The target is a TIGR03809 family protein from Pseudolabrys taiwanensis.

Target sequence: MVTDPFMAAFSRFSIEASARQWHALAERRVAAYLDMYRSGRWRHYYASQEEFAARMLDVIKVAKAFQQISGGPAPVLPDIQDVFREAA

Starting nanobody, numbered sequentially rather than by an antibody scheme: QVQLVQSGGGLVQAGGSLRLSCAASVRISSLKFIGWYRQAPGKQRELVADITSKGKTFYADSGKGRFTISRDNAKNTVYLQMNRLKPEDTAVYYCHAFEDLPFMTDAWGQGTQVTVSS

All structures and binding changes described here are computational predictions, not laboratory observations.

What does F98→W do in the nanobody's CDR3 loop?

Result: It ranks better and becomes the working design. F98 lay against the target's R29, Y33 and M36, and tryptophan keeps those contacts while also reaching A32, probably because its larger ring covers more of the helix. Nearby, the binder's L101 loses a backbone hydrogen bond to R29 but settles against the target's D58 and V59.

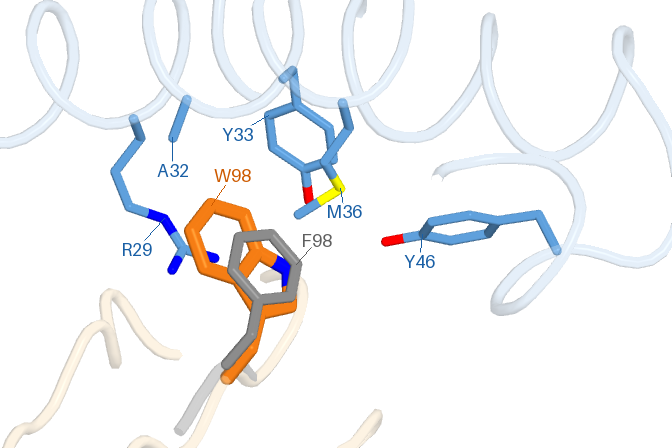
F98→W beside target R29, A32, Y33 and M36, with the old side chain gray, the new one orange and target residues blue. Only one of the repeated predictions is pictured each time, with dashes for its possible hydrogen bonds; the description keeps to bonds found in a majority of the models.

How does K56→E in CDR2 fare alongside D100→G and T105→H in CDR3?

Result: This variant scores below the working design. Glycine gives up D100's hydrogen bonds to the target's Y33 and Y46, and E56 only grazes H44. H105 trades a backbone hydrogen bond to R29 for contact with W22 and L25. The whole binder also shifts, so the cost cannot be assigned to any single substitution.

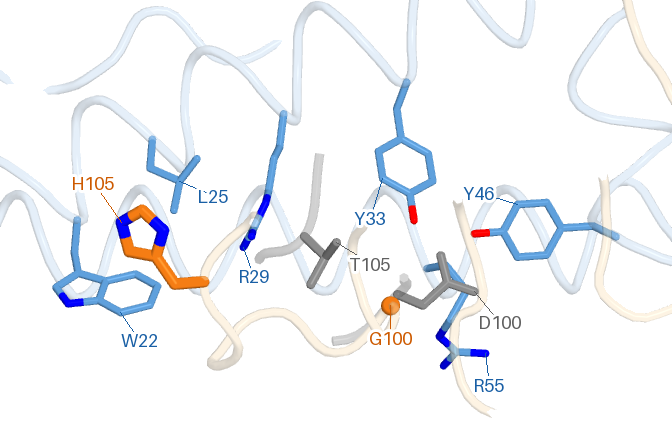
D100→G and T105→H with target W22, L25, R29, Y33, Y46 and R55.

What about F33→L in CDR1 together with W98→S?

Result: The pair ranks far worse, and the model finds no reliable binding arrangement. Both original rings touched the target's M36, with F33 also meeting Y45 and W98 covering R29, A32 and Y33. Shrinking them together plausibly removes too much buried surface.

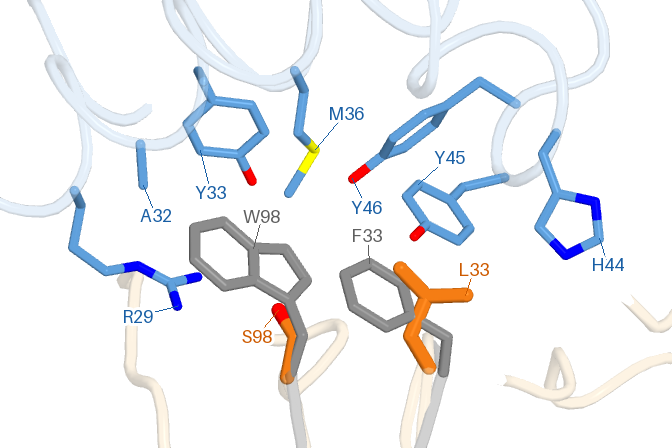
W98→S and F33→L laid onto the earlier pose, near target R29, Y33, M36 and Y45.

What follows from combining D50→A and K56→R in CDR2 with W98→R?

Result: Predicted affinity decreases sharply, and the binder's placement becomes uncertain. Alanine cannot make D50's hydrogen bond to the target's Y45, and R98 would bring positive charge next to the target's R29. Either could hurt, while the effect of arginine at 56, beside H44, cannot be separated out here.

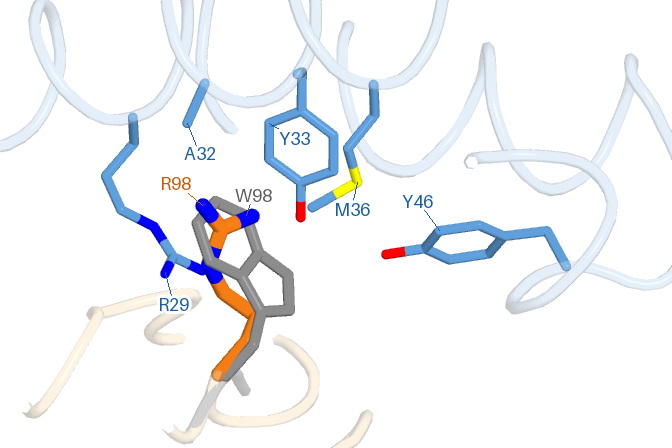
W98→R laid onto the earlier pose, with target R29, A32, Y33 and M36.

How do L101→F and T105→K affect CDR3?

Result: They come out ahead in the prediction, and both join the working design. L101 touched the target's D58 and V59, whereas phenylalanine spans D58 and V62. K105 rests against L25 instead of making threonine's backbone hydrogen bond to R29. That arginine gains a hydrogen bond from the backbone of the binder's M104 and a salt bridge with D106. The gain may reflect a better-seated loop as much as either side chain.

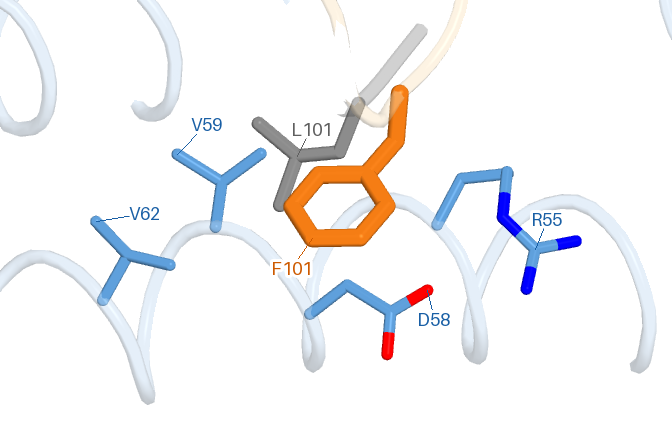
L101→F among target R55, D58, V59 and V62.

What happens when CDR3's D106→E lengthens an acidic side chain?

Result: The variant scores far below the working design. D106 formed a salt bridge with the target's R29, but E106 finds no lasting partner, and the bridge between binder K32 and target E51 disappears too. The charge is unchanged, so the longer side chain seems a poor geometric fit in this version of the loop.

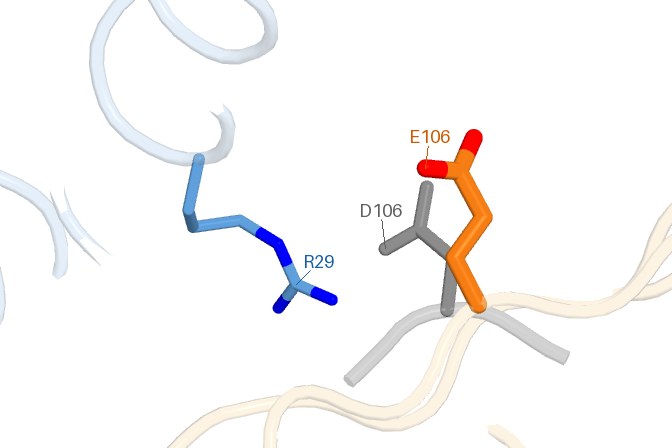
D106→E next to target R29.

How does D50→Q play out in CDR2?

Result: It ranks worse. Glutamine keeps the hydrogen bond to the target's Y45 and adds one to R41, but the binder moves, and its K32 loses contact with Y45, Y46 and E51. A local gain appears to be outweighed by losses elsewhere.

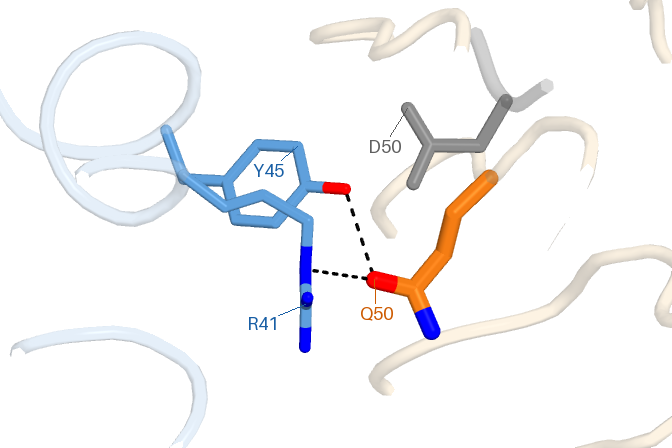
D50→Q with target R41 and Y45.

What is the effect of F58→Y in CDR2 with E99→R and D100→K in CDR3?

Result: The trio falls far behind in the prediction, with no dependable complex to inspect. Previously, F58 touched the target's R41 and H44, E99's backbone bonded to R29, and D100 bonded to Y33 and Y46 beside R55. Turning both acids into bases near those arginines likely causes repulsion, though the tyrosine may also contribute.

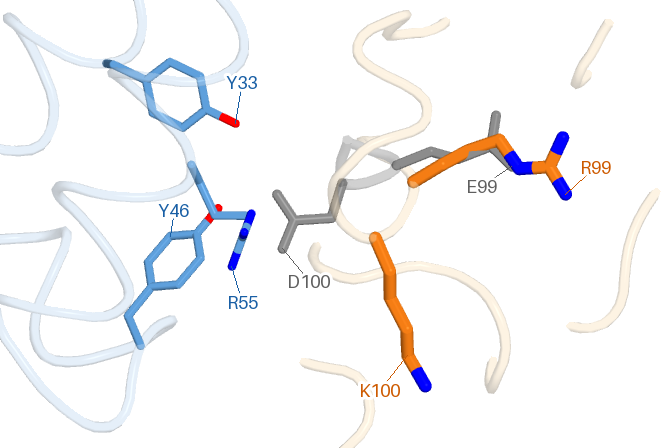
D100→K and E99→R laid onto the earlier pose, near target Y33, Y46 and R55.

Where do F33→Y, D50→P and K105→R, one in each CDR, leave the design?

Result: It ranks far worse, and the model cannot settle on a placement. Proline would remove D50's hydrogen bond to the target's Y45 and could distort the binder's backbone, making it a reasonable suspect. However, the new hydroxyl near M36 and the bulkier charged group near L25 are not tested separately.

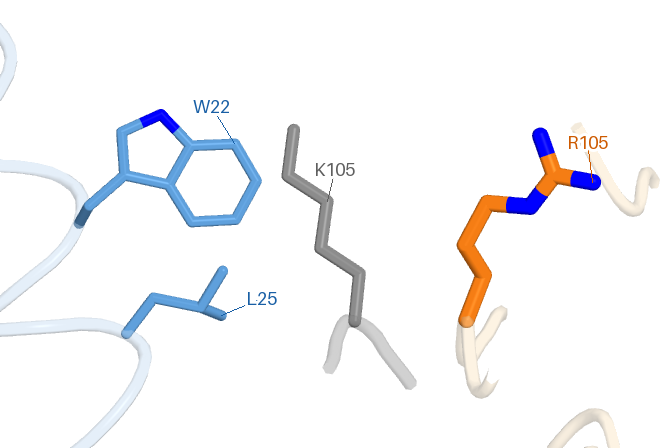
K105→R laid onto the earlier pose, beside target W22 and L25.

What comes of pairing T52→K in CDR2 with W98→F?

Result: Predicted affinity decreases steeply, and no trustworthy pose emerges. Phenylalanine at 98 undoes the earlier gain, yet the starting design docked with it. That suggests a further cost from putting a long, charged lysine where the small T52 sat against the target's Y45.

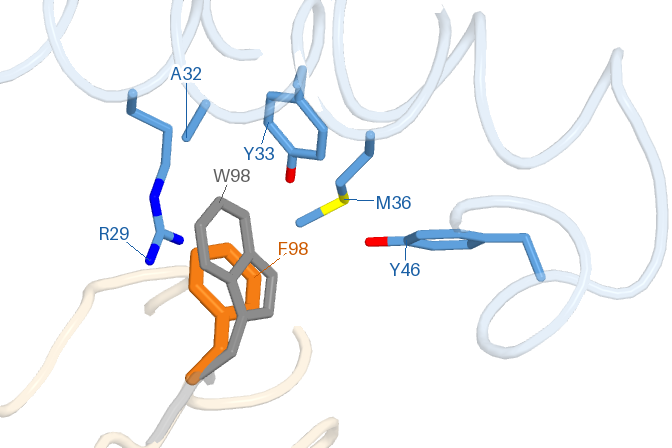
W98→F laid onto the earlier pose, with target R29, A32, Y33 and M36.

How does the interface respond to F33→P, K56→R and E99→D?

Result: This combination scores far below the working design, leaving the binding geometry unresolved. Proline removes the ring that met the target's M36 and Y45, and it may bend CDR1. The other substitutions, near H44 and R29, preserve charge and look milder, although that is an inference from chemistry.

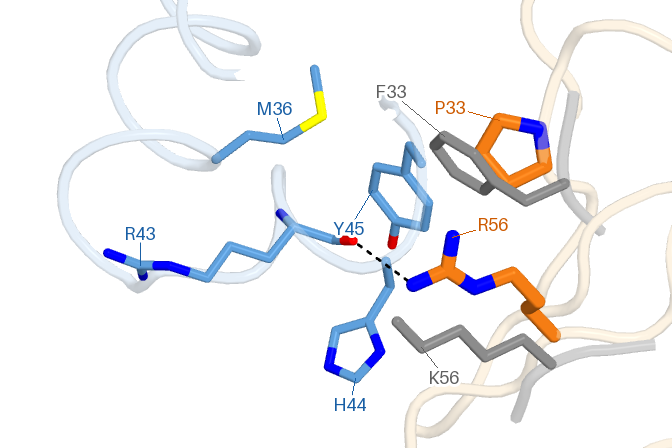
K56→R and F33→P with target M36, R43, H44 and Y45.

What if CDR3 takes W98→L, F101→L and M104→L?

Result: The variant ranks far worse and has no convincing docked structure. W98 covered the target's R29 to M36 stretch, F101 met D58 and V62, and M104 reached A26, V59 and V62. Leucine is hydrophobic too, so size and shape probably matter here as well as oiliness.

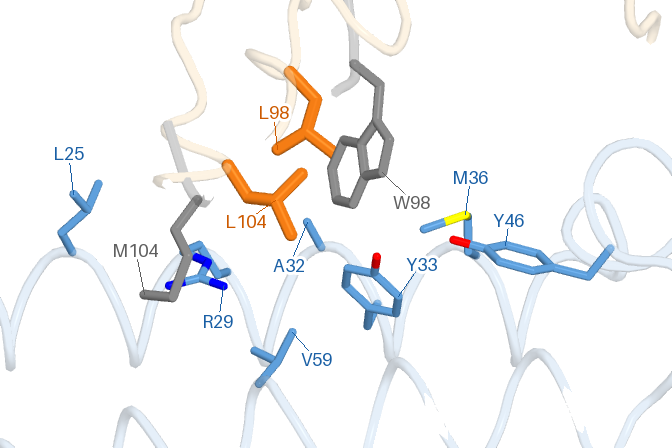
M104→L and W98→L among target L25, R29, Y33, M36 and V59.

What does K56→R do by itself?

Result: It ranks about the same, and the working design keeps lysine. Arginine retains contact with the target's H44 and adds a hydrogen bond to the backbone of R43, without a clear benefit. This suggests that the other substitutions caused the large drops in earlier variants containing it.

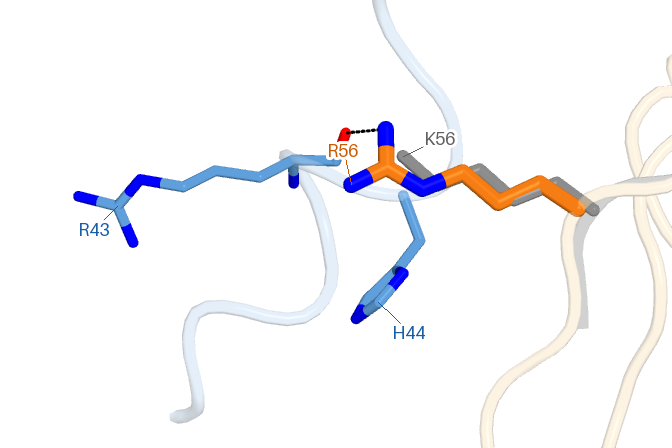
K56→R beside target R43 and H44.

And F58→L on its own?

Result: Predicted affinity is essentially unchanged, and F58 stays. Leucine touches the target's R41 and H44 just as phenylalanine did, so this CDR2 position does not seem to require a ring. The binder's K32 and M104 lose hydrogen bonds and T52 leaves the target's Y45, and the contacts do not explain why this costs so little.

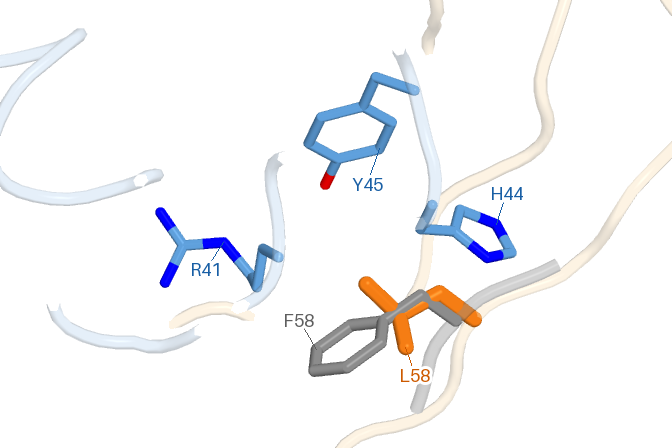
F58→L with target R41, H44 and Y45.

How do F33→K in CDR1 and F103→Y in CDR3 compare with the working design?

Result: They come out far behind in the prediction. K33 still touches the target's Y45 but loses M36, a nonpolar partner presumably better suited to phenylalanine. Y103 no longer holds the backbone hydrogen bond to R29, and the bridge from binder K32 to target E51 goes as well. Either substitution could be responsible.

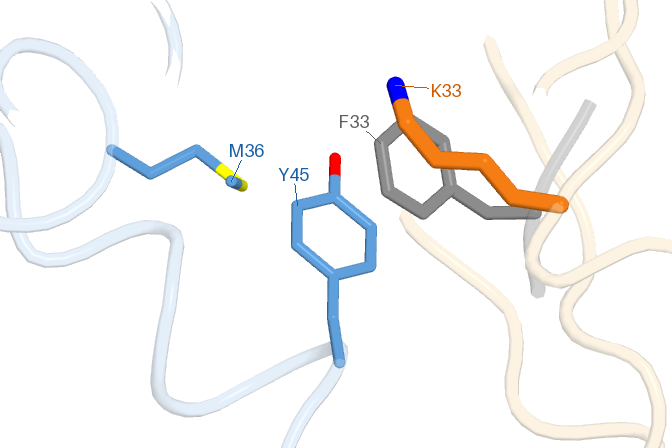
F33→K near target M36 and Y45.

What happens with K32→D in CDR1 plus E99→G and D106→E in CDR3?

Result: The variant scores above the working design, and all three substitutions are kept. K32 had engaged the target's Y45, Y46 and E51, whereas D32 forms a salt bridge with R55. G99 only brushes R29, where E99's backbone made a hydrogen bond, and E106 pairs with R28 instead of D106's partner, R29. The binder's W98 leaves Y33 and M36 and reaches L25.

D106→E was very costly alone, so its value evidently depends on its companions. Perhaps glycine's flexibility lets the loop sit differently, but no variant isolates that effect.

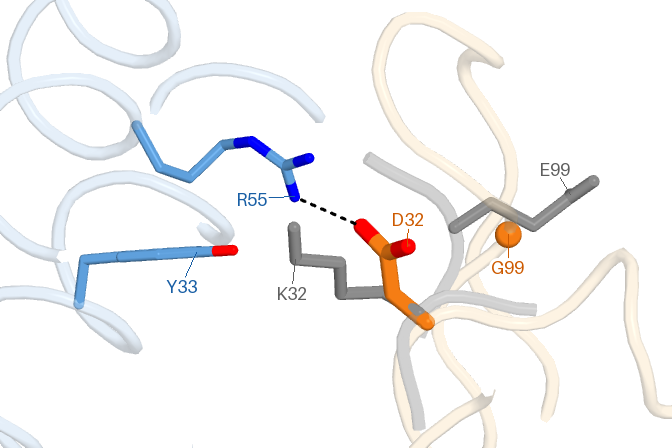
K32→D and E99→G near target Y33 and R55, with the old binder laid onto the new pose.

This last variant is the best overall, ranking far better than the start, with a confidently predicted interface. It carries K32→D, F98→W, E99→G, L101→F, T105→K and D106→E.

Final sequence: QVQLVQSGGGLVQAGGSLRLSCAASVRISSLDFIGWYRQAPGKQRELVADITSKGKTFYADSGKGRFTISRDNAKNTVYLQMNRLKPEDTAVYYCHAWGDFPFMKEAWGQGTQVTVSS

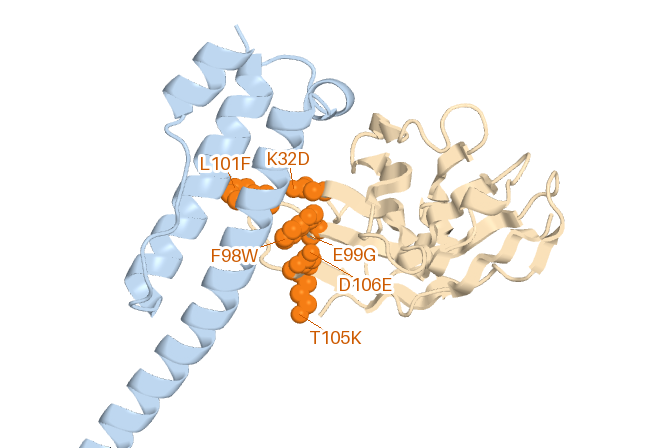
The final complex, with the target pale blue, the binder pale orange and side chains that differ from the start shown as orange spheres.

For this target, the predictions favor large hydrophobic CDR3 side chains against the helices. The binder's W98 covers L25, R28, R29 and A32, F101 lies across R29, R55, D58, V59 and V62, and M104 meets W22, L25, A26 and F66. The backbone of F103 hydrogen-bonds to R29.

A second patch centers on the target's Y45. There the predictions favor the binder's aromatic F33, short hydrogen-bonding D50 and small T52, while position 56 tolerates lysine or arginine and position 58 phenylalanine or leucine. Complementary charges complete the interface, pairing binder D32, E106 and K54 with target R55, R28 and E51, respectively.

The predictions argue against replacing D50 with glutamine and, less certainly because the substitutions came in groups, against losing the rings at 33 and 98, introducing proline at 33 or 50, or putting positive charges at 98 to 100. Even a conservative swap such as D106→E needs to be judged together with the rest of the binder.